A protein surface that mixes greasy, polar and charged side chains poses a double problem. A binder has to cover the nonpolar parts closely, yet every polar group it buries loses contact with water and needs a new partner. The site considered here, on a DUF4326 domain-containing protein from Mycobacteroides abscessus, was such a surface, spread over helices, strands and loops.

Target sequence: MSEPKRIQMTRKEPWRHLHPAAIIVARPTKWGNPCRIGSVIHCSSAGKSWTRRMTAEDAVSYFEIDLRNDLLPFRIADVQAELAGHDLACWCRLEDEHGNRVPCHADVLLEIANQSCAAPNPAVR

Starting sequence of the 63-residue helical minibinder: GDDEEEETAYSLAEYFFQRLLRLPRERAREFMRYLYQYFRRRGMLSAFIWIYLEYLRARRRRQ

Backbone model:
């Protein structure tokens, strides 16, 4: 069995036929990231306020923090029970125009789903 | 550089401050501990201090 991986949903390839066991983790499924890349983020500090656009890195960080703190409609246990061993499909590109990996919340789901059930190993690091 | 990293940190701080306001005290304390470690590992403790102080101010206003 191949290692679980992230699959890009694209009209150019019959991804569903190539990866029939993949689970869609894009909206509107429950696994979707509520954070939208490009949406406006309000910031404030020291009496000043401004806005900026949400990046892919922001969206992934927000998603991971929400998941690890039980702030999503599903829990880490659900991710492990339902997604372990499955490829995960999302619309996000795998790589940008420079060949750099594009972050996606599916990466967070892959990591969490396929971690062993053992507690983190606190003594080694 | 530093300005971009600071803006990113304060984006996260504002987002999660709003979540803290809606949590019960026990859950907020646990989340605060997580956020402390998150910002510490990234060298962005100023963002965590902002969250902590704003949270304390918000709690006082509710009393």
């Amino acid at each position: 069995m191949s290692e679980p991986k992230r699959i890009q949903m694209t009209r150019k390839e019959p991804w569903r036929h190539l990866h029939p066991a993949a689970i869609i983790v894009a909206r509107p499924t429950k696994w979707g990231n509520p954070c939208r890349i490009g949406s406006v983020i309000h910031c404030s500090s020291a009496g000043k306020s401004w806005t900026r656009r949400m990046t892919a890195e922001d969206a992934v960080s927000y998603f991971e923090i929400d998941l690890r703190n039980d702030l999503l409609p599903f829990r880490i246990a659900d991710v492990q029970a339902e997604l372990a061993g499955h490829d995960l499909a999302c619309w996000c590109r795998l790589e940008d125009e420079h060949g750099n990996r594009v972050p996606c919340h599916a990466d967070v789901l892959l990591e969490i789903a396929n971690q062993s059930c053992a507690a983190p190993n606190p003594a080694v690091r | 550089g530093d300005d971009e990293e600071e803006e990113t940190a304060y984006s996260l701080a504002e987002y999660f401050f709003q979540r803290l306001l809606r949590l019960p005290r026990e859950r907020a304390r646990e989340f605060m501990r997580y956020l402390y470690q998150y910002f510490r590992r990234r060298g962005m403790l100023s963002a965590f201090i902002w969250i902590y102080l704003e949270y304390l101010r918000a709690r006082r206003r509710r009393q």

All structures and outcomes below were computed rather than measured, so they are plausible but unverified predictions. Each mutant was made from the running best, initially the starting design, and compared with it. Changes always refer to binder residues.

## Mutant 1: L12W, Y38Q

The L12W, Y38Q mutant was predicted to bind worse. It enlarged a side chain in helix 1 and exchanged a ring for an amide in helix 2. Neither it nor the starting design could be placed reliably on the target, so contacts could not explain the result.

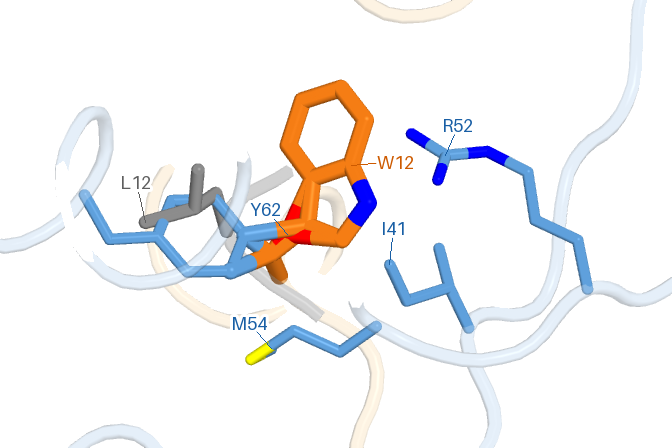
L12W near target Ile41, Arg52, Met54 and Tyr62, with the old binder laid onto the new pose, the old side chain gray, the new one orange and target residues blue. Dashes in these pictures mark polar contacts in a single prediction; the text goes by what most predictions agree on, which may be fewer bonds.

## Mutant 2: Y38R

For Y38R, predicted binding was lower. A flexible, positive side chain replaced the helix 2 tyrosine, but the binder still had no settled position from which to read a cause. The starting design remained the running best.

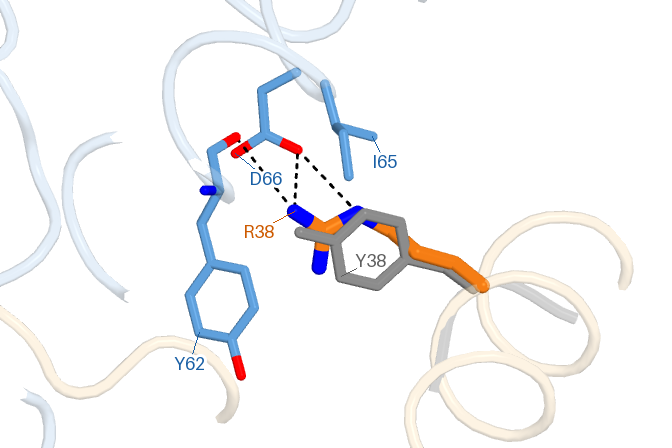
Y38R near target Tyr62, Ile65 and Asp66, with the old binder laid onto the new pose.

## Mutant 3: L12I, F16Y, F31L

With L12I, F16Y and F31L, modelled recognition of the target was far better, and a well-defined complex appeared. In helix 1, Ile12 rested against target Tyr62. Binder Tyr16 lay against target Tyr62, Ile65 and Asp66, hydrogen-bonding to Asp66 and the Tyr62 backbone. In helix 2, Leu31 met target Asn69.

Tyrosine's ring and hydroxyl plausibly suited this mixed patch, although no single change could take the credit. All three were carried forward.

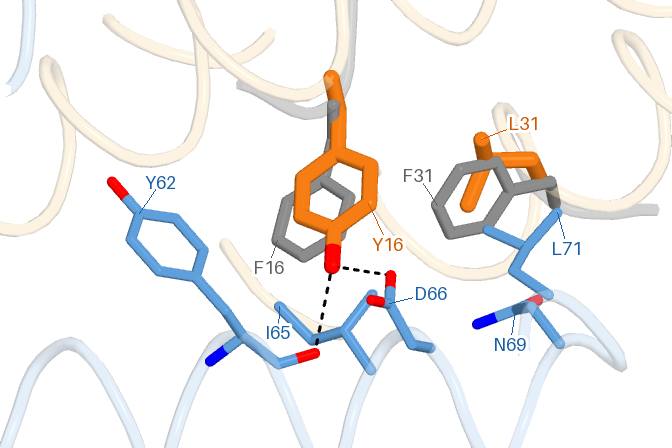
F16Y and F31L beside target Tyr62, Ile65, Asp66, Asn69 and Leu71.

## Mutant 4: Y15W, R27W, L31D

The computed effect of Y15W, R27W and L31D was a large decrease in binding. Previously, binder Tyr15 had touched target Tyr62, Arg27 had hydrogen-bonded to the target backbone at Asn69 and Asp70, and Leu31 had covered Asn69. The mutant lost its defined placement, perhaps through added bulk, lost hydrogen bonds or the cost of burying aspartate.

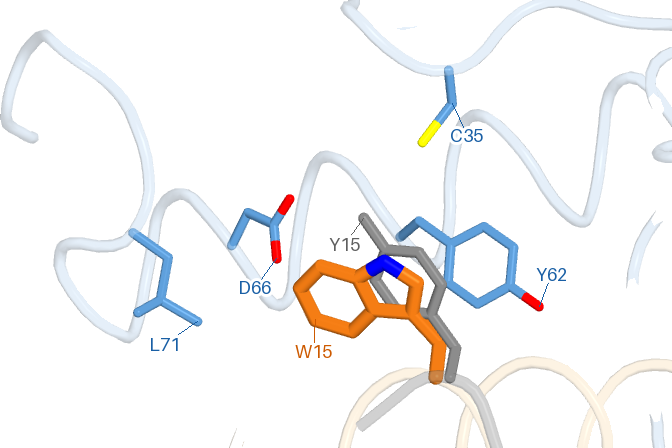
Y15W laid onto the earlier design's pose, near target Cys35, Tyr62, Asp66 and Leu71.

## Mutant 5: Y34I, Y38H, W50S

The Y34I, Y38H, W50S mutant was expected to bind worse. Binder Tyr34 had spanned target Ile65, Arg68 and Asn69, whereas isoleucine only grazed Ile65 and Asn69. Binder His38 kept the tyrosine's contact with target Ile65 and added Tyr62. In helix 3, the binder's Trp50 had leaned on target Ser45, but serine merely brushed Ser44.

The whole binder also shifted, with its Tyr15 moving from target Tyr62 to Asp66 and its Tyr10 leaving the target's own Trp50. The large rings may have helped hold it in position.

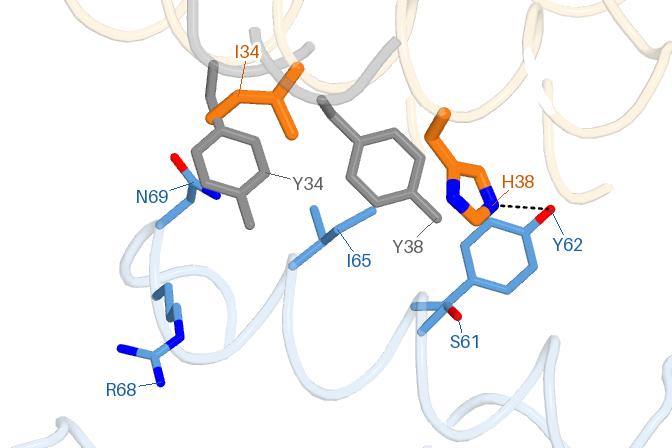
Y34I and Y38H beside target Tyr62, Ile65, Arg68 and Asn69.

## Mutant 6: E7K, L31A, Y34H

For E7K, L31A and Y34H, predicted binding was much lower, and no dependable complex emerged. Binder Glu7 had lain against target Arg52, where lysine could bring charge repulsion. Shrinking binder Leu31 and Tyr34 may also have uncovered target Asn69, which both had contacted.

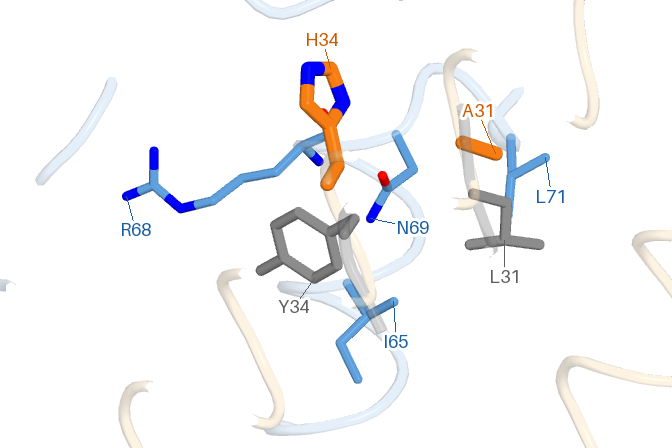
Y34H and L31A with target Ile65, Arg68, Asn69 and Leu71.

## Mutant 7: Y16W, L23Q, E30F

With Y16W, L23Q and E30F, modelled recognition was far poorer, and the binder's placement became uncertain. Tryptophan lacked the hydroxyl that Tyr16 had offered target Asp66, while glutamine put a polar group where the binder's loop residue Leu23 had met target Leu71. Either could have mattered, as could replacing binder Glu30, though it had scarcely reached target Asn69.

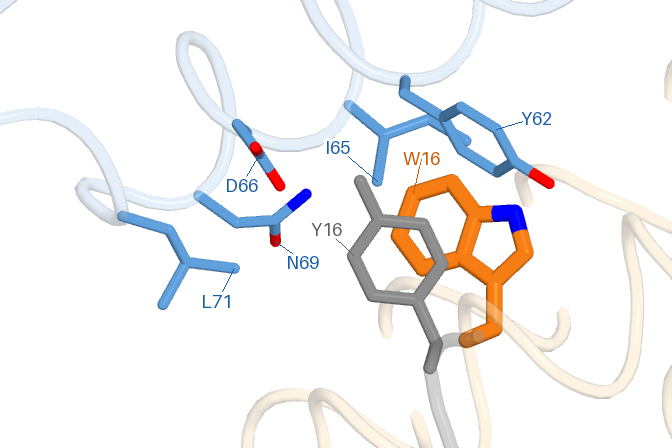
Y16W laid onto the earlier design's pose, near target Tyr62, Ile65, Asp66 and Leu71.

## Mutant 8: I12M

The computed effect of I12M was a large increase in binding. Isoleucine had contacted target Tyr62, and methionine reached Ile65 as well. Isoleucine branches close to the backbone, so the longer, more flexible methionine probably fitted this nonpolar patch more closely.

The effects spread along helix 1. Binder Ser11 switched its hydrogen bond from target Arg52 to target Trp50, and binder Glu14 gained bonds to the target backbone at Ser44 and Ser45. This mutant became the running best.

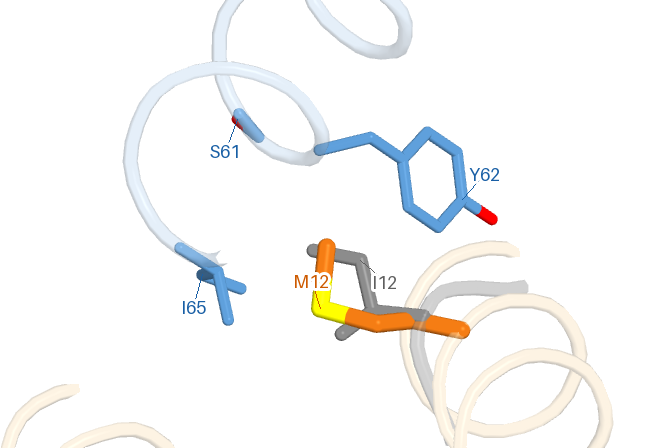
I12M beside target Ser61, Tyr62 and Ile65.

## Mutant 9: S11R, E14Q, Y16E

The S11R, E14Q, Y16E mutant was predicted to bind far worse and had no clear docking position. Bulky arginine replaced the serine bonded to target Trp50, and glutamine neutralized the glutamate bonded to target Ser44 and Ser45. At binder position 16, glutamate removed the ring and would have put negative charge near target Asp66, a likely additional penalty.

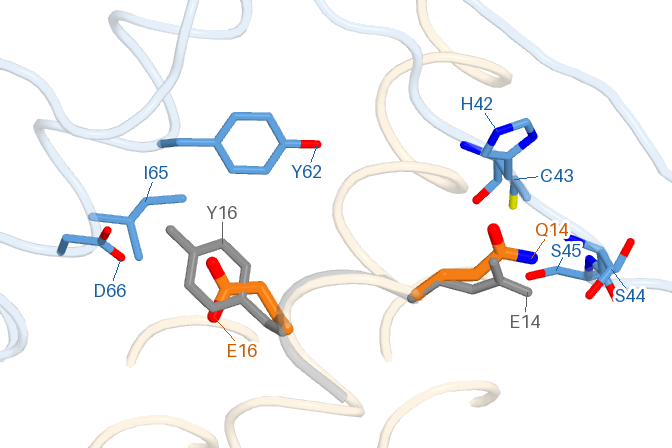
E14Q and Y16E laid onto the earlier design's pose, near target Ser44, Ser45, Tyr62 and Asp66.

## Mutant 10: Y10W, Y34T

For Y10W and Y34T, expected binding was much lower, with no trustworthy arrangement of the chains. Binder Tyr10 had fitted against target Ser45 and Trp50, where tryptophan may have been too large. Threonine was probably too short to reproduce binder Tyr34's coverage of target Ile65, Arg68 and Asn69.

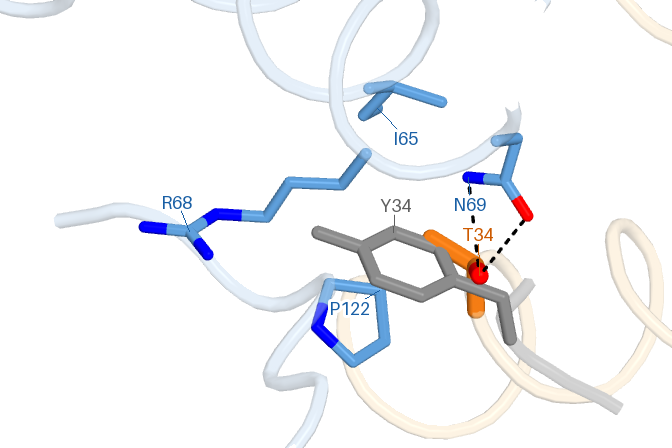
Y34T with target Ile65, Arg68, Asn69 and Pro122.

## Mutant 11: S11A, E14S

With S11A and E14S, modelled recognition was better. Binder Ala11 gave up the hydrogen bond to target Trp50 and sat lightly against target Ile41, Cys43, Arg52 and Tyr62. Binder Ser14 lost glutamate's bonds to target Ser45 but still touched Cys43 and bonded to the Ser44 backbone. The binder's Trp50 gained contact with target Ser44.

The prediction thus improved despite lost hydrogen bonds, possibly because the smaller side chains cost less to strip of water. Both changes joined the running best.

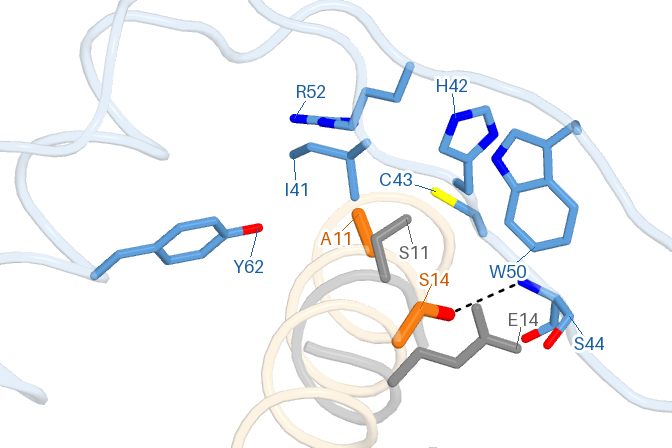
E14S and S11A beside target Ile41, Cys43, Ser44, Trp50, Arg52 and Tyr62.

## Mutant 12: Y15T, R19W

The computed effect of Y15T and R19W was a large decrease in binding. The changes removed the binder ring that had rested on target Tyr62 and the arginine that had formed a salt bridge with target Asp66. Either loss could explain why the complex was no longer well defined.

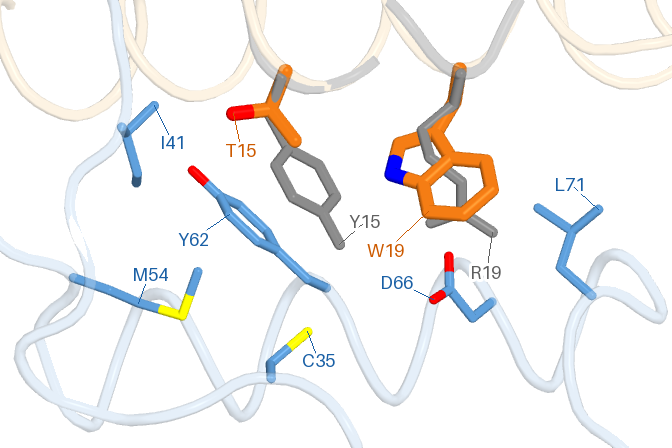
Y15T and R19W laid onto the earlier design's pose, near target Cys35, Tyr62, Asp66 and Leu71.

## Mutant 13: Y16F, W50N

The Y16F, W50N mutant was predicted to bind worse. Phenylalanine preserved the contacts with target Tyr62 and Ile65 but, lacking a hydroxyl, lost the bonds to Asp66 and the Tyr62 backbone. Binder Asn50 only skimmed target Ser44, Ser45 and Ala46, where tryptophan had pressed against the serines. The two losses could not be weighed separately.

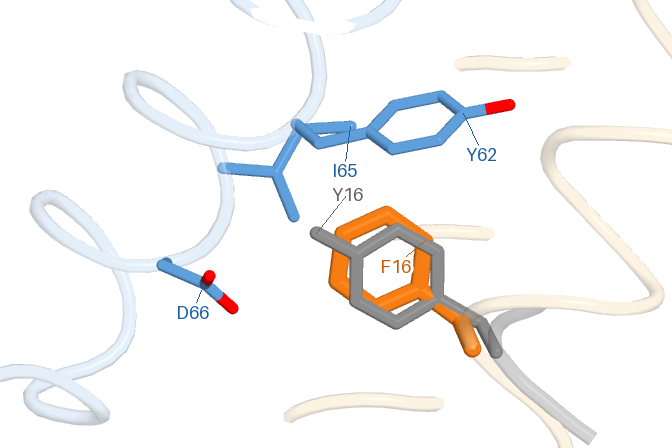
Y16F beside target Tyr62, Ile65 and Asp66.

## Mutant 14: E30S, F39Y, R57K

For E30S, F39Y and R57K, predicted binding was about steady. Binder position 30 only grazed target Asn69 with either side chain, and positions 39 and 57 made no lasting target contact before or after. That peripheral placement probably explained the tolerance. The changes were not kept.

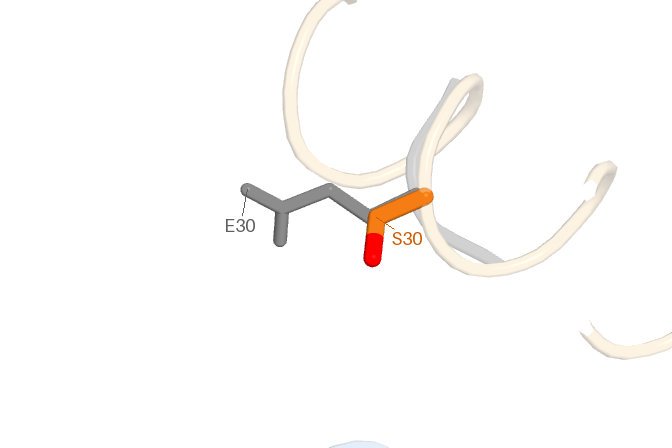
E30S, with no target residue near enough to be drawn.

## Mutant 15: E7Y, Y16K, R19Y

With E7Y, Y16K and R19Y, modelled recognition was far poorer, and the binder could not be positioned reliably. Its Glu7 had been touching target Trp50, while its Tyr16 and Arg19 had both engaged target Asp66. Lysine might in principle pair with that aspartate, but a nearby positive charge apparently did not make up for what was removed.

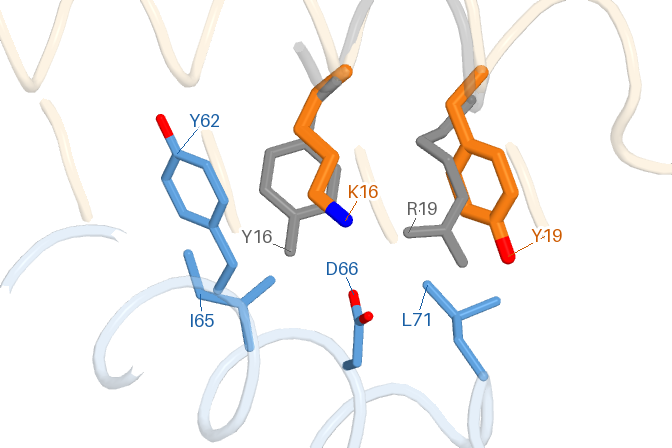
Y16K and R19Y laid onto the earlier design's pose, near target Tyr62, Ile65, Asp66 and Leu71.

## Mutant 16: E30N, Y34K

The computed effect of E30N and Y34K was a large decrease in binding. Lysine retained the tyrosine's contact with target Asn69 but lost Ile65 and Arg68, and binder Leu35 also came away from Ile65. Position 30 still just brushed Asn69 and had tolerated serine, so the missing ring at 34 was the likelier cause.

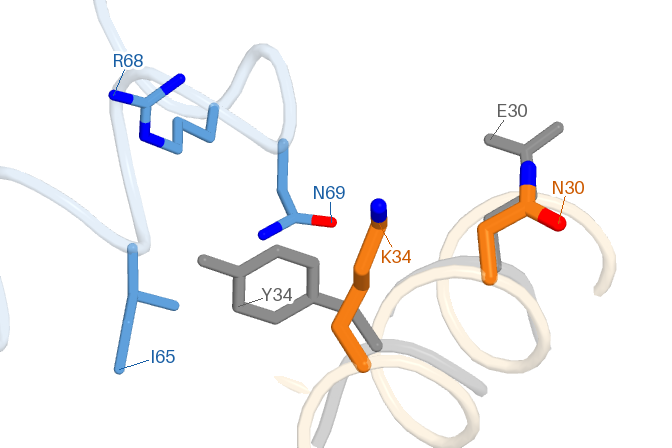
Y34K and E30N beside target Ile65, Arg68 and Asn69.

## Mutant 17: M12L, Y15F, Y16W

The M12L, Y15F, Y16W mutant was expected to bind far worse. Binder Leu12 and Phe15 both still met target Tyr62, but leucine lacked methionine's reach to Ile65. Binder Trp16 spread over target Tyr62, Ile65, Asp66 and Leu71 without tyrosine's hydrogen bonds. Each change looked conservative, which suggested that exact shape and polar pairing mattered more here than general greasiness.

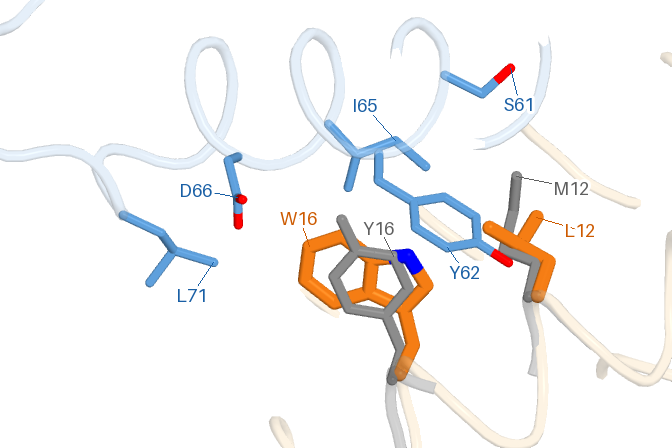
Y16W and M12L beside target Tyr62, Ile65, Asp66 and Leu71.

## Mutant 18: Y16L

For Y16L, predicted binding was lower. Leucine kept the contact with target Ile65 but lost the packing and backbone bond with Tyr62, along with the bond to Asp66. A new contact between binder Tyr15 and target Cys35 did not compensate. This lone change isolated the value of Tyr16, though it did not separate ring from hydroxyl.

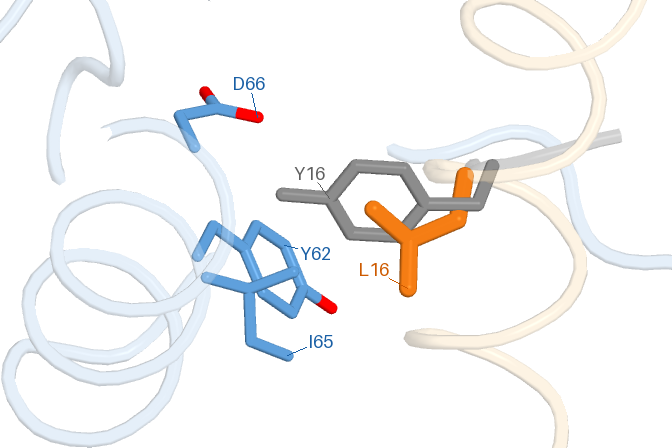
Y16L beside target Tyr62, Ile65 and Asp66.

## Mutant 19: R61A

With R61A, modelled recognition was essentially intact. Neither arginine nor alanine at this helix 3 position made persistent contact with the target, consistent with a site outside the interface. The change was not adopted.

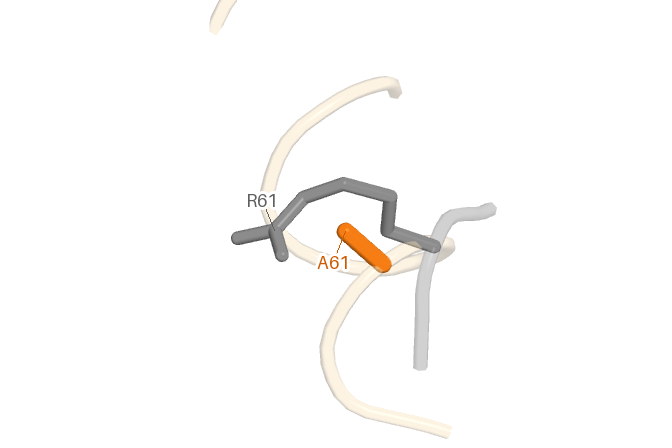
R61A, with no target residue near enough to be drawn.

## The final design and its chemistry

The overall best was mutant 11, which differed from the start by S11A, L12M, E14S, F16Y and F31L. It was predicted to bind far better than the starting design, through a confidently modelled interface.

Final sequence: GDDEEEETAYAMASYYFQRLLRLPRERARELMRYLYQYFRRRGMLSAFIWIYLEYLRARRRRQ

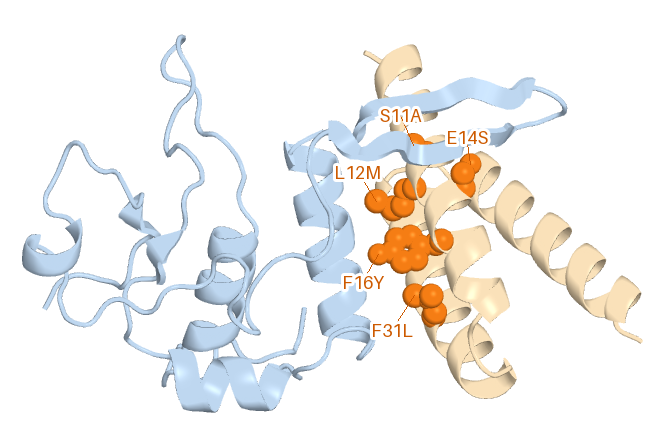
The whole final complex, with the target pale blue, the binder pale orange and side chains that differ from the start as orange spheres.

The predictions favored a binder built around target Tyr62, Ile65 and Asp66. The clearest evidence, from single changes, supported a flexible methionine at binder position 12 and a tyrosine at 16, whose ring covered nonpolar surface while its hydroxyl found polar partners. Combined changes also pointed to keeping a ring at 15 and a salt-bridging arginine at 19.

Facing the target's strands, the favored pair was a small alanine at 11 and serine at 14, with binder Glu7, Thr8, Tyr10 and Trp50 supplying surrounding contacts. Along helix 2, the preferred design offered Arg27 to the target backbone and laid Leu31, Tyr34, Leu35 and Tyr38 across target Ile65, Arg68 and Asn69, while binder Leu23 covered target Leu71.

The predictions disfavored mutants that replaced Tyr16, took the large ring from position 34 or 50, or put like charges near target Asp66 or Arg52, although most of those carried several changes. Binder positions 30, 39, 57 and 61 appeared more forgiving. Overall, the predictions favored close nonpolar packing, with polar groups placed where the target could pair with them.